# Designing a minibinder against the Lipo-like protein of Vibrionaceae

Target sequence: MTMNLRNWMLASAVGVLLVGCAQTENEAVKENMAQSADMVEVTGTLAYRERIALPDNAEVTVTLEDTSLADAKAVVLDTQTFTTEGKQVPFSFSLSYNSADIDPRHTYNVRAQIRVDGKLRFTTDTAVRVITDIEQTHEVAIRLVGVR

Starting binder: MEEKFEGDEFPSDYISKVKLYKKGNKYIFEYYDKRKKKYYKYESDDDNEYISDNVEFFVLSDDEVLFDFYGKIFLRFRKIKQ

Here is the predicted structure of the unmutated complex.
């Protein structure tokens, strides 16, 4: 019986911390998730198959877009731009969006482009759906194609 | 002096009879709008340009052009052997 009282208080502290921490953690996790759910990340990698090294000053631009309207330009949600600085493909990226801005019936895509001295050299050539896509929600691997 | 290109049919309810060709340094895109019953013609001065608010194209090589429809649909056109 002493184990029950002490273990109930310690296991109720641990078990109430686990159950009450799970209930309190669920409420705190829900509050933290609600606060964190304002900003959500889309991450991934981008690469190309061509065996071409990029110069140090090549510029990579990755853009998260709402592409839902058939007759209008995409609405940009976020853009990341960085120079290669001696690194080569694959490049990592991270984009963010406000979850309150997402419409579950909308289509969201990631586009990527690589420019050298301002001239486009590589671009996405397929729709890279995210967020509202069943298979690719928040992490993608993007393949680019060379542009003349 | 026209370099003609061909590709798969546009996945569109209203765009048909697509022609793409290069004349000099310009790429010329023509199509028939089945809803308006009218032909449209776009000319591009450079390799990477918006044809309209909704359609962009990229020159991938001397022989291949990529059409990008709002980042949603991509079609490749290839030069016809002259």
């Amino acid at each position: 019986m002493t184990m029950n009282l002490r273990n109930w208080m310690l296991a109720s502290a641990v078990g109430v911390l686990l159950v009450g921490c799970a209930q309190t953690e669920n409420e705190a996790v829900k509050e933290n998730m609600a606060q964190s759910a304002d900003m959500v990340e889309v991450t991934g990698t981008l690469a190309y198959r061509e065996r071409i090294a990029l110069p140090d000053n090549a510029e990579v631009t990755v853009t998260l877009e709402d592409t839902s309207l058939a007759d209008a330009k995409a609405v940009v949600l976020d853009t990341q731009t960085f120079t290669t600085e001696g690194k080569q493909v694959p490049f990592s990226f991270s984009l963010s969006y406000n979850s309150a801005d997402i419409d579950p019936r909308h289509t969201y895509n990631v586009r990527a482009q690589i420019r050298v001295d301002g001239k486009l050299r590589f671009t996405t050539d397929t729709a890279v759906r995210v967020i509202t896509d069943i298979e690719q929600t928040h992490e993608v691997a993007i393949r680019l194609v060379g542009v003349r | 002096m026209e370099e003609k290109f061909e590709g798969d049919e546009f996945p569109s309810d209203y765009i048909s009879k697509v022609k793409l060709y290069k004349k000099g340094n310009k790429y010329i895109f023509e199509y028939y709008d089945k809803r308006k019953k009218k032909y449209y013609k776009y000319e591009s001065d450079d390799d990477n340009e918006y044809i309209s608010d909704n359609v962009e194209f990229f020159v991938l090589s001397d022989d291949e052009v990529l059409f990008d429809f709002y980042g949603k649909i991509f079609l490749r056109f290839r030069k016809i052997k002259q």

All structures and binding effects here are computed rather than measured, and may be mistaken.

## The binder's strands and loops

What follows from replacing binder residues D to P at position 47, D to E at 53, S to E at 61 and K to R at 72?

Result: The predicted effect is neutral, so the start remains the running best. Binder E61 gains a salt bridge with target R121 but approaches the like-charged target E50. Binder R72 additionally reaches target A70, while binder L60 leaves target V147. Gains and losses may cancel.

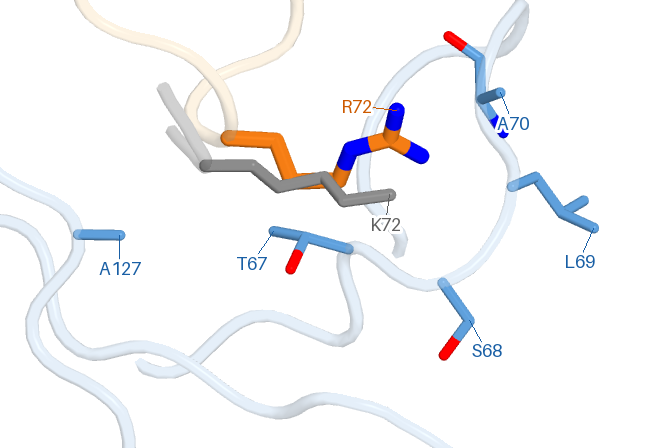
K to R at position 72 (old side chain gray, new orange), with target T67 and A70 (blue). Throughout, dashed lines are the polar contacts of just the one model drawn; only those that persist from model to model count as bonds in the text.

How does the binder fare with D to A at position 47, Y to F at 50, L to F at 60 and L to Y at 66?

Result: It is a poorer predicted binder, with no reliable placement. Its two strand leucines lie against target V147 and D125, where aromatic rings may fit less well.

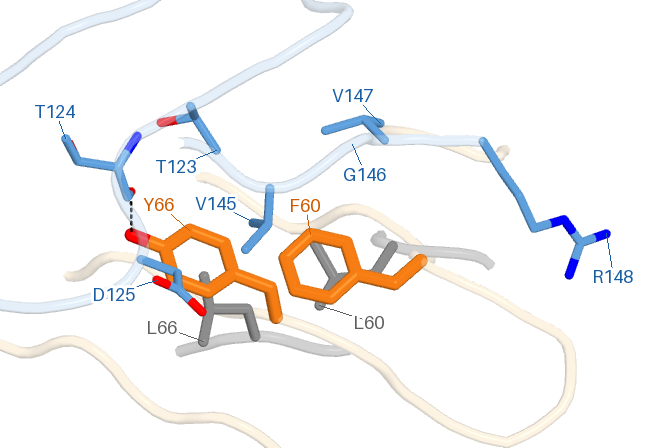
L to F at position 60 and L to Y at 66, with target D125 and V147.

What about F to D at position 58, D to E at 62, F to M at 74 and R to L at 76?

Result: The predicted effect is negative, and the pose uncertain. Plausibly, aspartate suits the hydrophobic target L120 and V147 less than binder F58 does. Leucine also cannot reproduce binder R76's salt bridge with target D125.

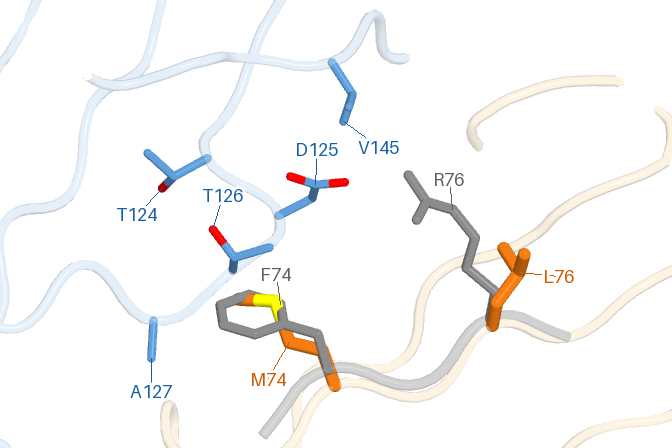
F to M at position 74 and R to L at 76, overlaid on the earlier pose beside target D125 and A127.

What comes of L to Y at position 60, Y to I at 70, K to Y at 72 and F to G at 74?

Result: This is a poorer predicted binder, without a dependable pose. Glycine removes the ring covering target D125, T126 and A127, one possible cause among several.

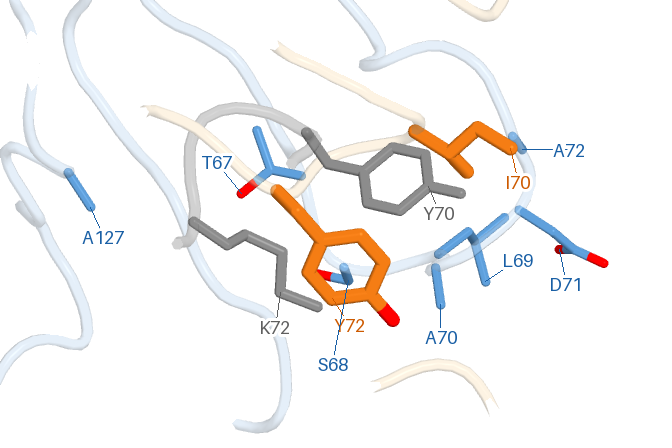
Y to I at position 70 and K to Y at 72, with target T67 and A70.

Do D to E at position 53, V to I at 59, L to I at 60 and K to R at 72 matter?

Result: The predicted effect is neutral, and nothing is carried forward. Binder I59 retains the backbone hydrogen bond with target R148, and binder R72 adds a bond to target T67's backbone, but packing at binder position 60 loosens.

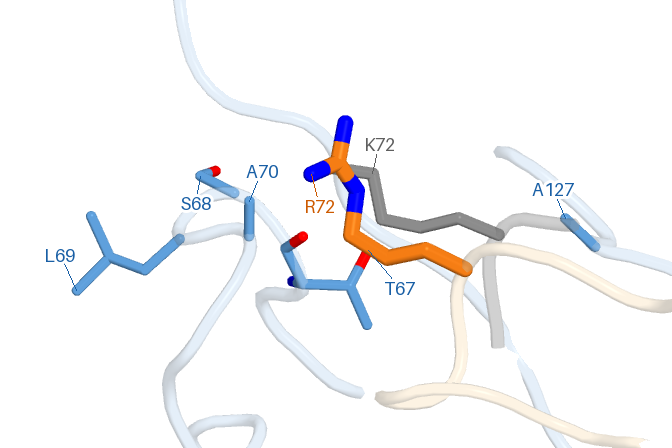
K to R at position 72, with target T67, S68 and A70.

## Around target R111 and the T67–A74 loop

What happens with N to A at position 54, V to S at 59, L to A at 66 and Y to F at 70?

Result: The predicted effect is negative, with no clear docking position. Alanine cannot supply binder N54's hydrogen bond to target D71's backbone, and probably covers target D125 less well than binder L66.

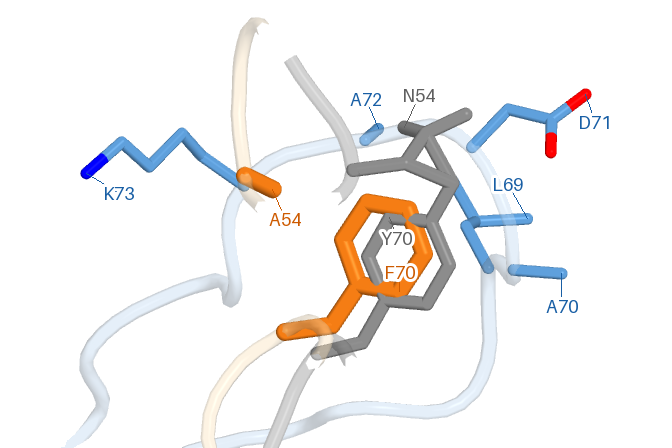
Y to F at position 70 and N to A at 54, with target A70 through K73.

How do N to Q at position 48, Y to P at 70, K to L at 72 and F to L at 74 fare?

Result: They give a poorer predicted binder of uncertain placement. Proline may constrain the binder loop, while the leucines give up a charge near target T67 and a flat ring over target D125 through A127.

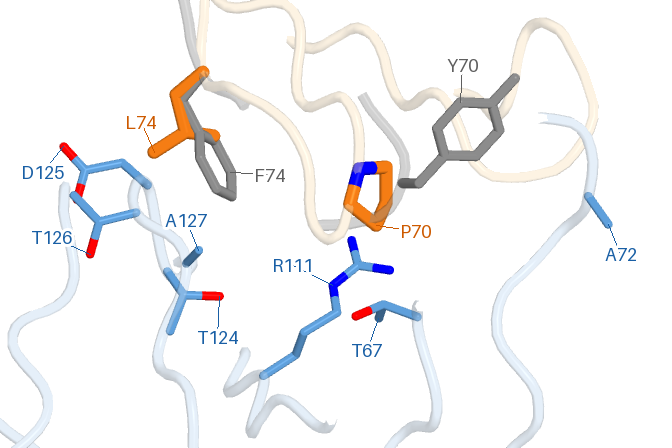
F to L at position 74 and Y to P at 70, overlaid on the earlier pose beside target A72 and D125.

What does E to D at position 56 do alone?

Result: The predicted effect is neutral, and the running best stands. The shorter acid still pairs with target R111. Binder G71 gains a hydrogen bond to target N109, while packing on target V147 is lost.

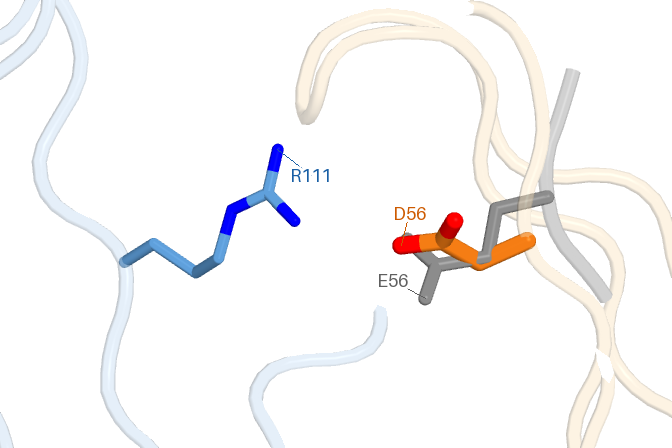
E to D at position 56, with target R111.

What about Y to F at position 50, F to E at 58, G to N at 71 and K to Q at 72?

Result: The predicted effect is negative, and the pose unreliable. Again an acid replaces binder F58, which suggests, without isolating the cause, that target L120 and V147 prefer a hydrophobic partner.

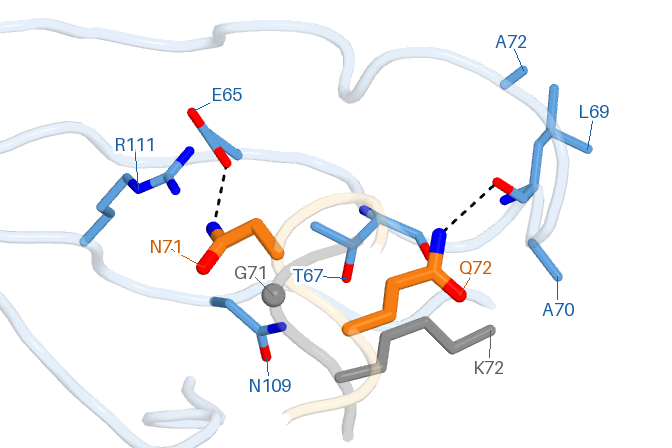
K to Q at position 72 and G to N at 71, with target T67 and N109.

What does Y to G at position 70 do alone?

Result: This far better predicted binder becomes the running best. Tyrosine rests against target A70, D71 and A72, whereas glycine only grazes the target. Binder N54 and K72 gain hydrogen bonds to the backbones of target A70 and S68, respectively. Glycine's small size and flexibility may let the two loops settle together.

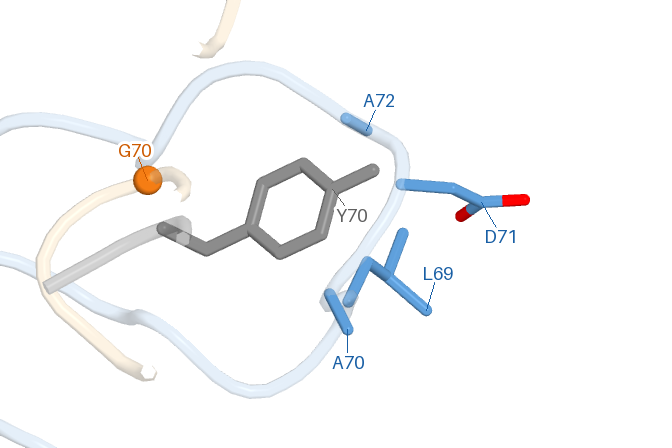
Y to G at position 70, with target L69 through A72.

## Around target D125 and R148

What follows from Y to N at position 14, D to W at 53, L to M at 66 and R to M at 76?

Result: The predicted effect is strongly negative, with no trustworthy pose. Uncharged methionine cannot keep binder R76's salt bridge to target D125, and tryptophan may crowd target K73.

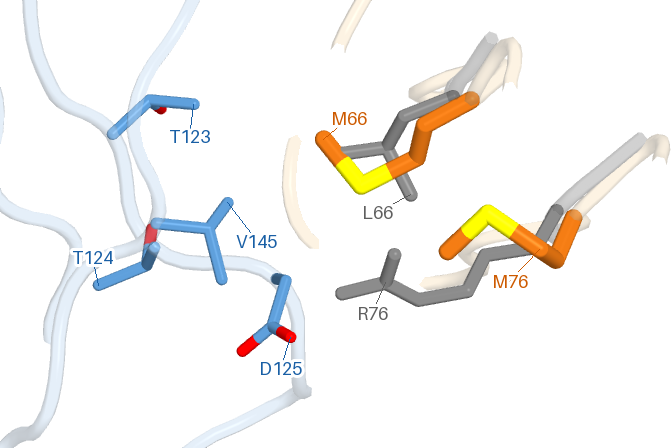
L to M at position 66 and R to M at 76, with target D125 and V145.

How about D to N at position 47, I to V at 73, F to Y at 74 and R to H at 76?

Result: The variant is a poorer predicted binder. Binder Y74 adds a hydrogen bond to target T124, but binder H76 trades the salt bridge with target D125 for a bond to its backbone. The pose shifts, and binder N54 loses its hold on target A70 through A72. These losses apparently outweigh the gains.

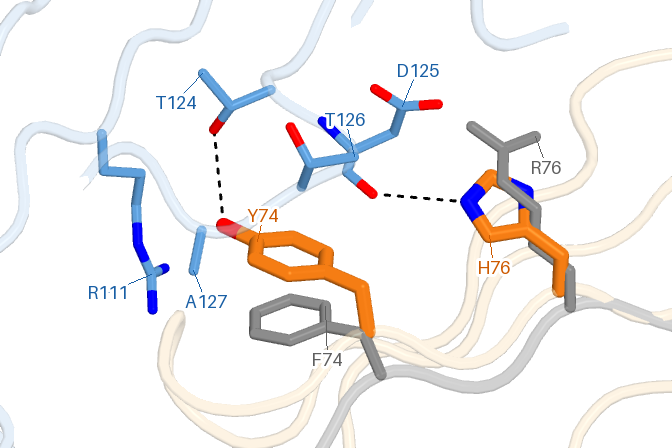
F to Y at position 74 and R to H at 76, with target T124 and D125 and the old binder overlaid on the new pose.

What comes of K to R at position 36, D to Y at 47, V to P at 59 and S to R at 61?

Result: The predicted effect is strongly negative, and placement is unclear. Binder V59 bonds backbone to backbone with target R148. Proline lacks an amide hydrogen and distorts strands, so it may disrupt that pairing.

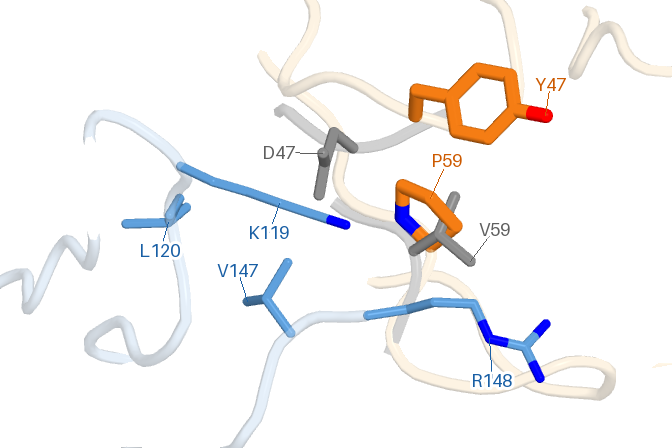
D to Y at position 47 and V to P at 59, overlaid on the earlier pose beside target L120 and R148.

## The salt bridges and the rim

What happens with D to N at position 33, E to S at 56, F to I at 67 and L to I at 75?

Result: The predicted effect is positive, and all four join G70 in the running best. Serine gives up a salt bridge to target R111, and none of the new residues touches the target steadily. Elsewhere, binder E3 and E49 pair with target R148 and R115, respectively, and binder N48 bonds to target L120's backbone. The benefit seems indirect.

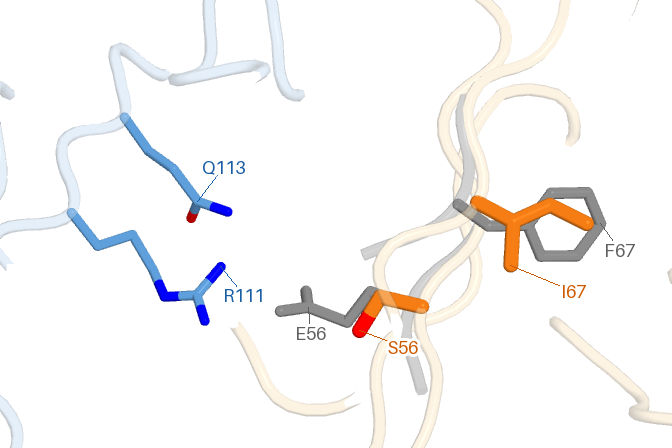
E to S at position 56 and F to I at 67, with target R111 and Q113.

How do E to M at position 49, D to S at 62, D to W at 68 and K to W at 72 fare?

Result: They yield a far poorer predicted binder, lacking a reliable pose. The three acids pair with target R115, R148 and R111, respectively, so lost charge pairing is a likely cause. Tryptophan's bulk may also contribute.

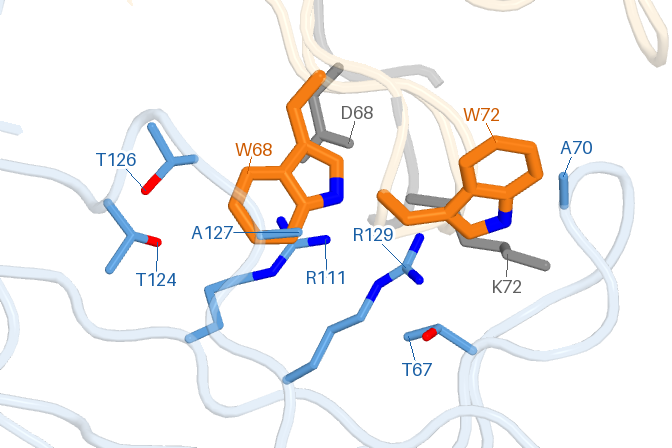
K to W at position 72 and D to W at 68, with target T67 and R111.

What about P to D at position 11, S to V at 44, F to M at 57 and I to T at 73?

Result: This better predicted binder becomes the running best. None of these positions contacts the target steadily, before or after, so direct contacts offer no explanation. Elsewhere, binder Y14 settles against target A70 and D71, and binder N33 bonds to target D71, although salt bridges from binder E3 and D47 disappear.

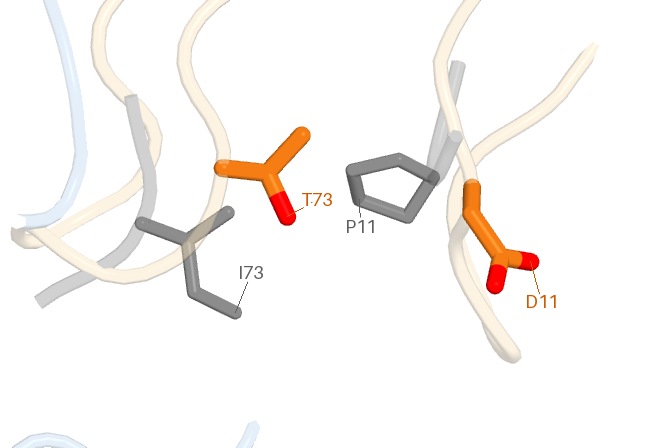
P to D at position 11 and I to T at 73, with the old binder overlaid on the new pose and no target residue nearby.

What follows from Y to F at position 27, D to R at 47, L to N at 60 and R to G at 76?

Result: The predicted effect is strongly negative, leaving the pose in doubt. Possible causes are the missing salt bridge to target D125, a polar group against target V145, and repulsion between binder R47 and target R148.

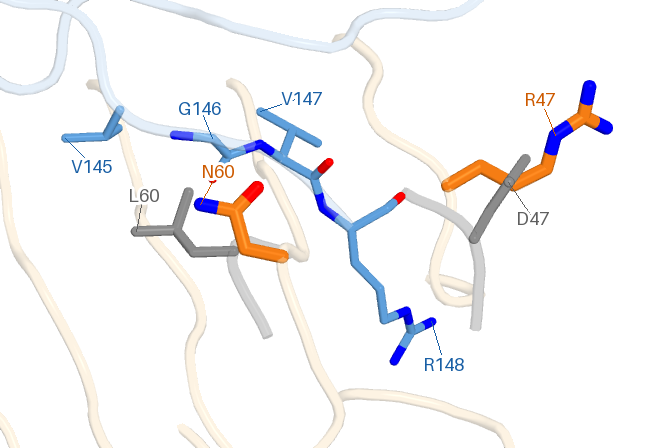
L to N at position 60 and D to R at 47, overlaid on the earlier pose beside target V145 through R148.

How about Y to F at position 14, R to L at 35, L to W at 60 and D to W at 62?

Result: This is a far poorer predicted binder that cannot be placed reliably. Tryptophan may be too large beside target V145, and cannot replace binder D62's salt bridge with target R148.

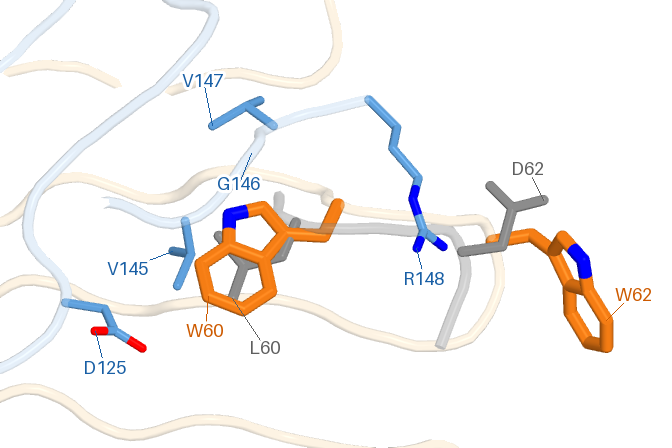
L to W at position 60 and D to W at 62, with target V145 and R148.

## The whole interface

The overall best design carries the new residues D11, N33, V44, S56, M57, I67, G70, T73 and I75: MEEKFEGDEFDSDYISKVKLYKKGNKYIFEYYNKRKKKYYKYEVDDDNEYISDNVSMFVLSDDEVLIDFGGKTFIRFRKIKQ

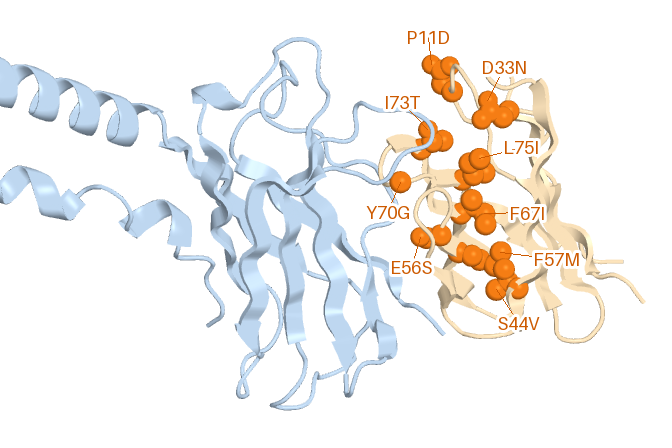
The final complex, with the target pale blue, the binder pale orange and side chains that differ from the start as orange spheres.

The predictions favor hydrophobic strand residues on the binder: F58 against target L120 and T123, L60 against target V145, and L66 and F74 over the target's D125 region. Binder V59 adds backbone pairing with target R148.

They also favor complementary charges. Binder E49 meets target R115, binder D68 meets target R111, binder D46 and D62 meet target R148, and binder R76 meets target D125. An acid at binder position 56 appears dispensable.

The clearest preference is glycine over tyrosine at binder position 70, the only gain traced to a single replacement, with nearby binder K72 bonding to the target loop's backbone. On the less direct evidence of combined replacements, the predictions disfavor acids at binder position 58, proline at 59, aromatic rings at 60, and losing the ring at 74, the arginine at 76 or the acids at 49, 62 and 68.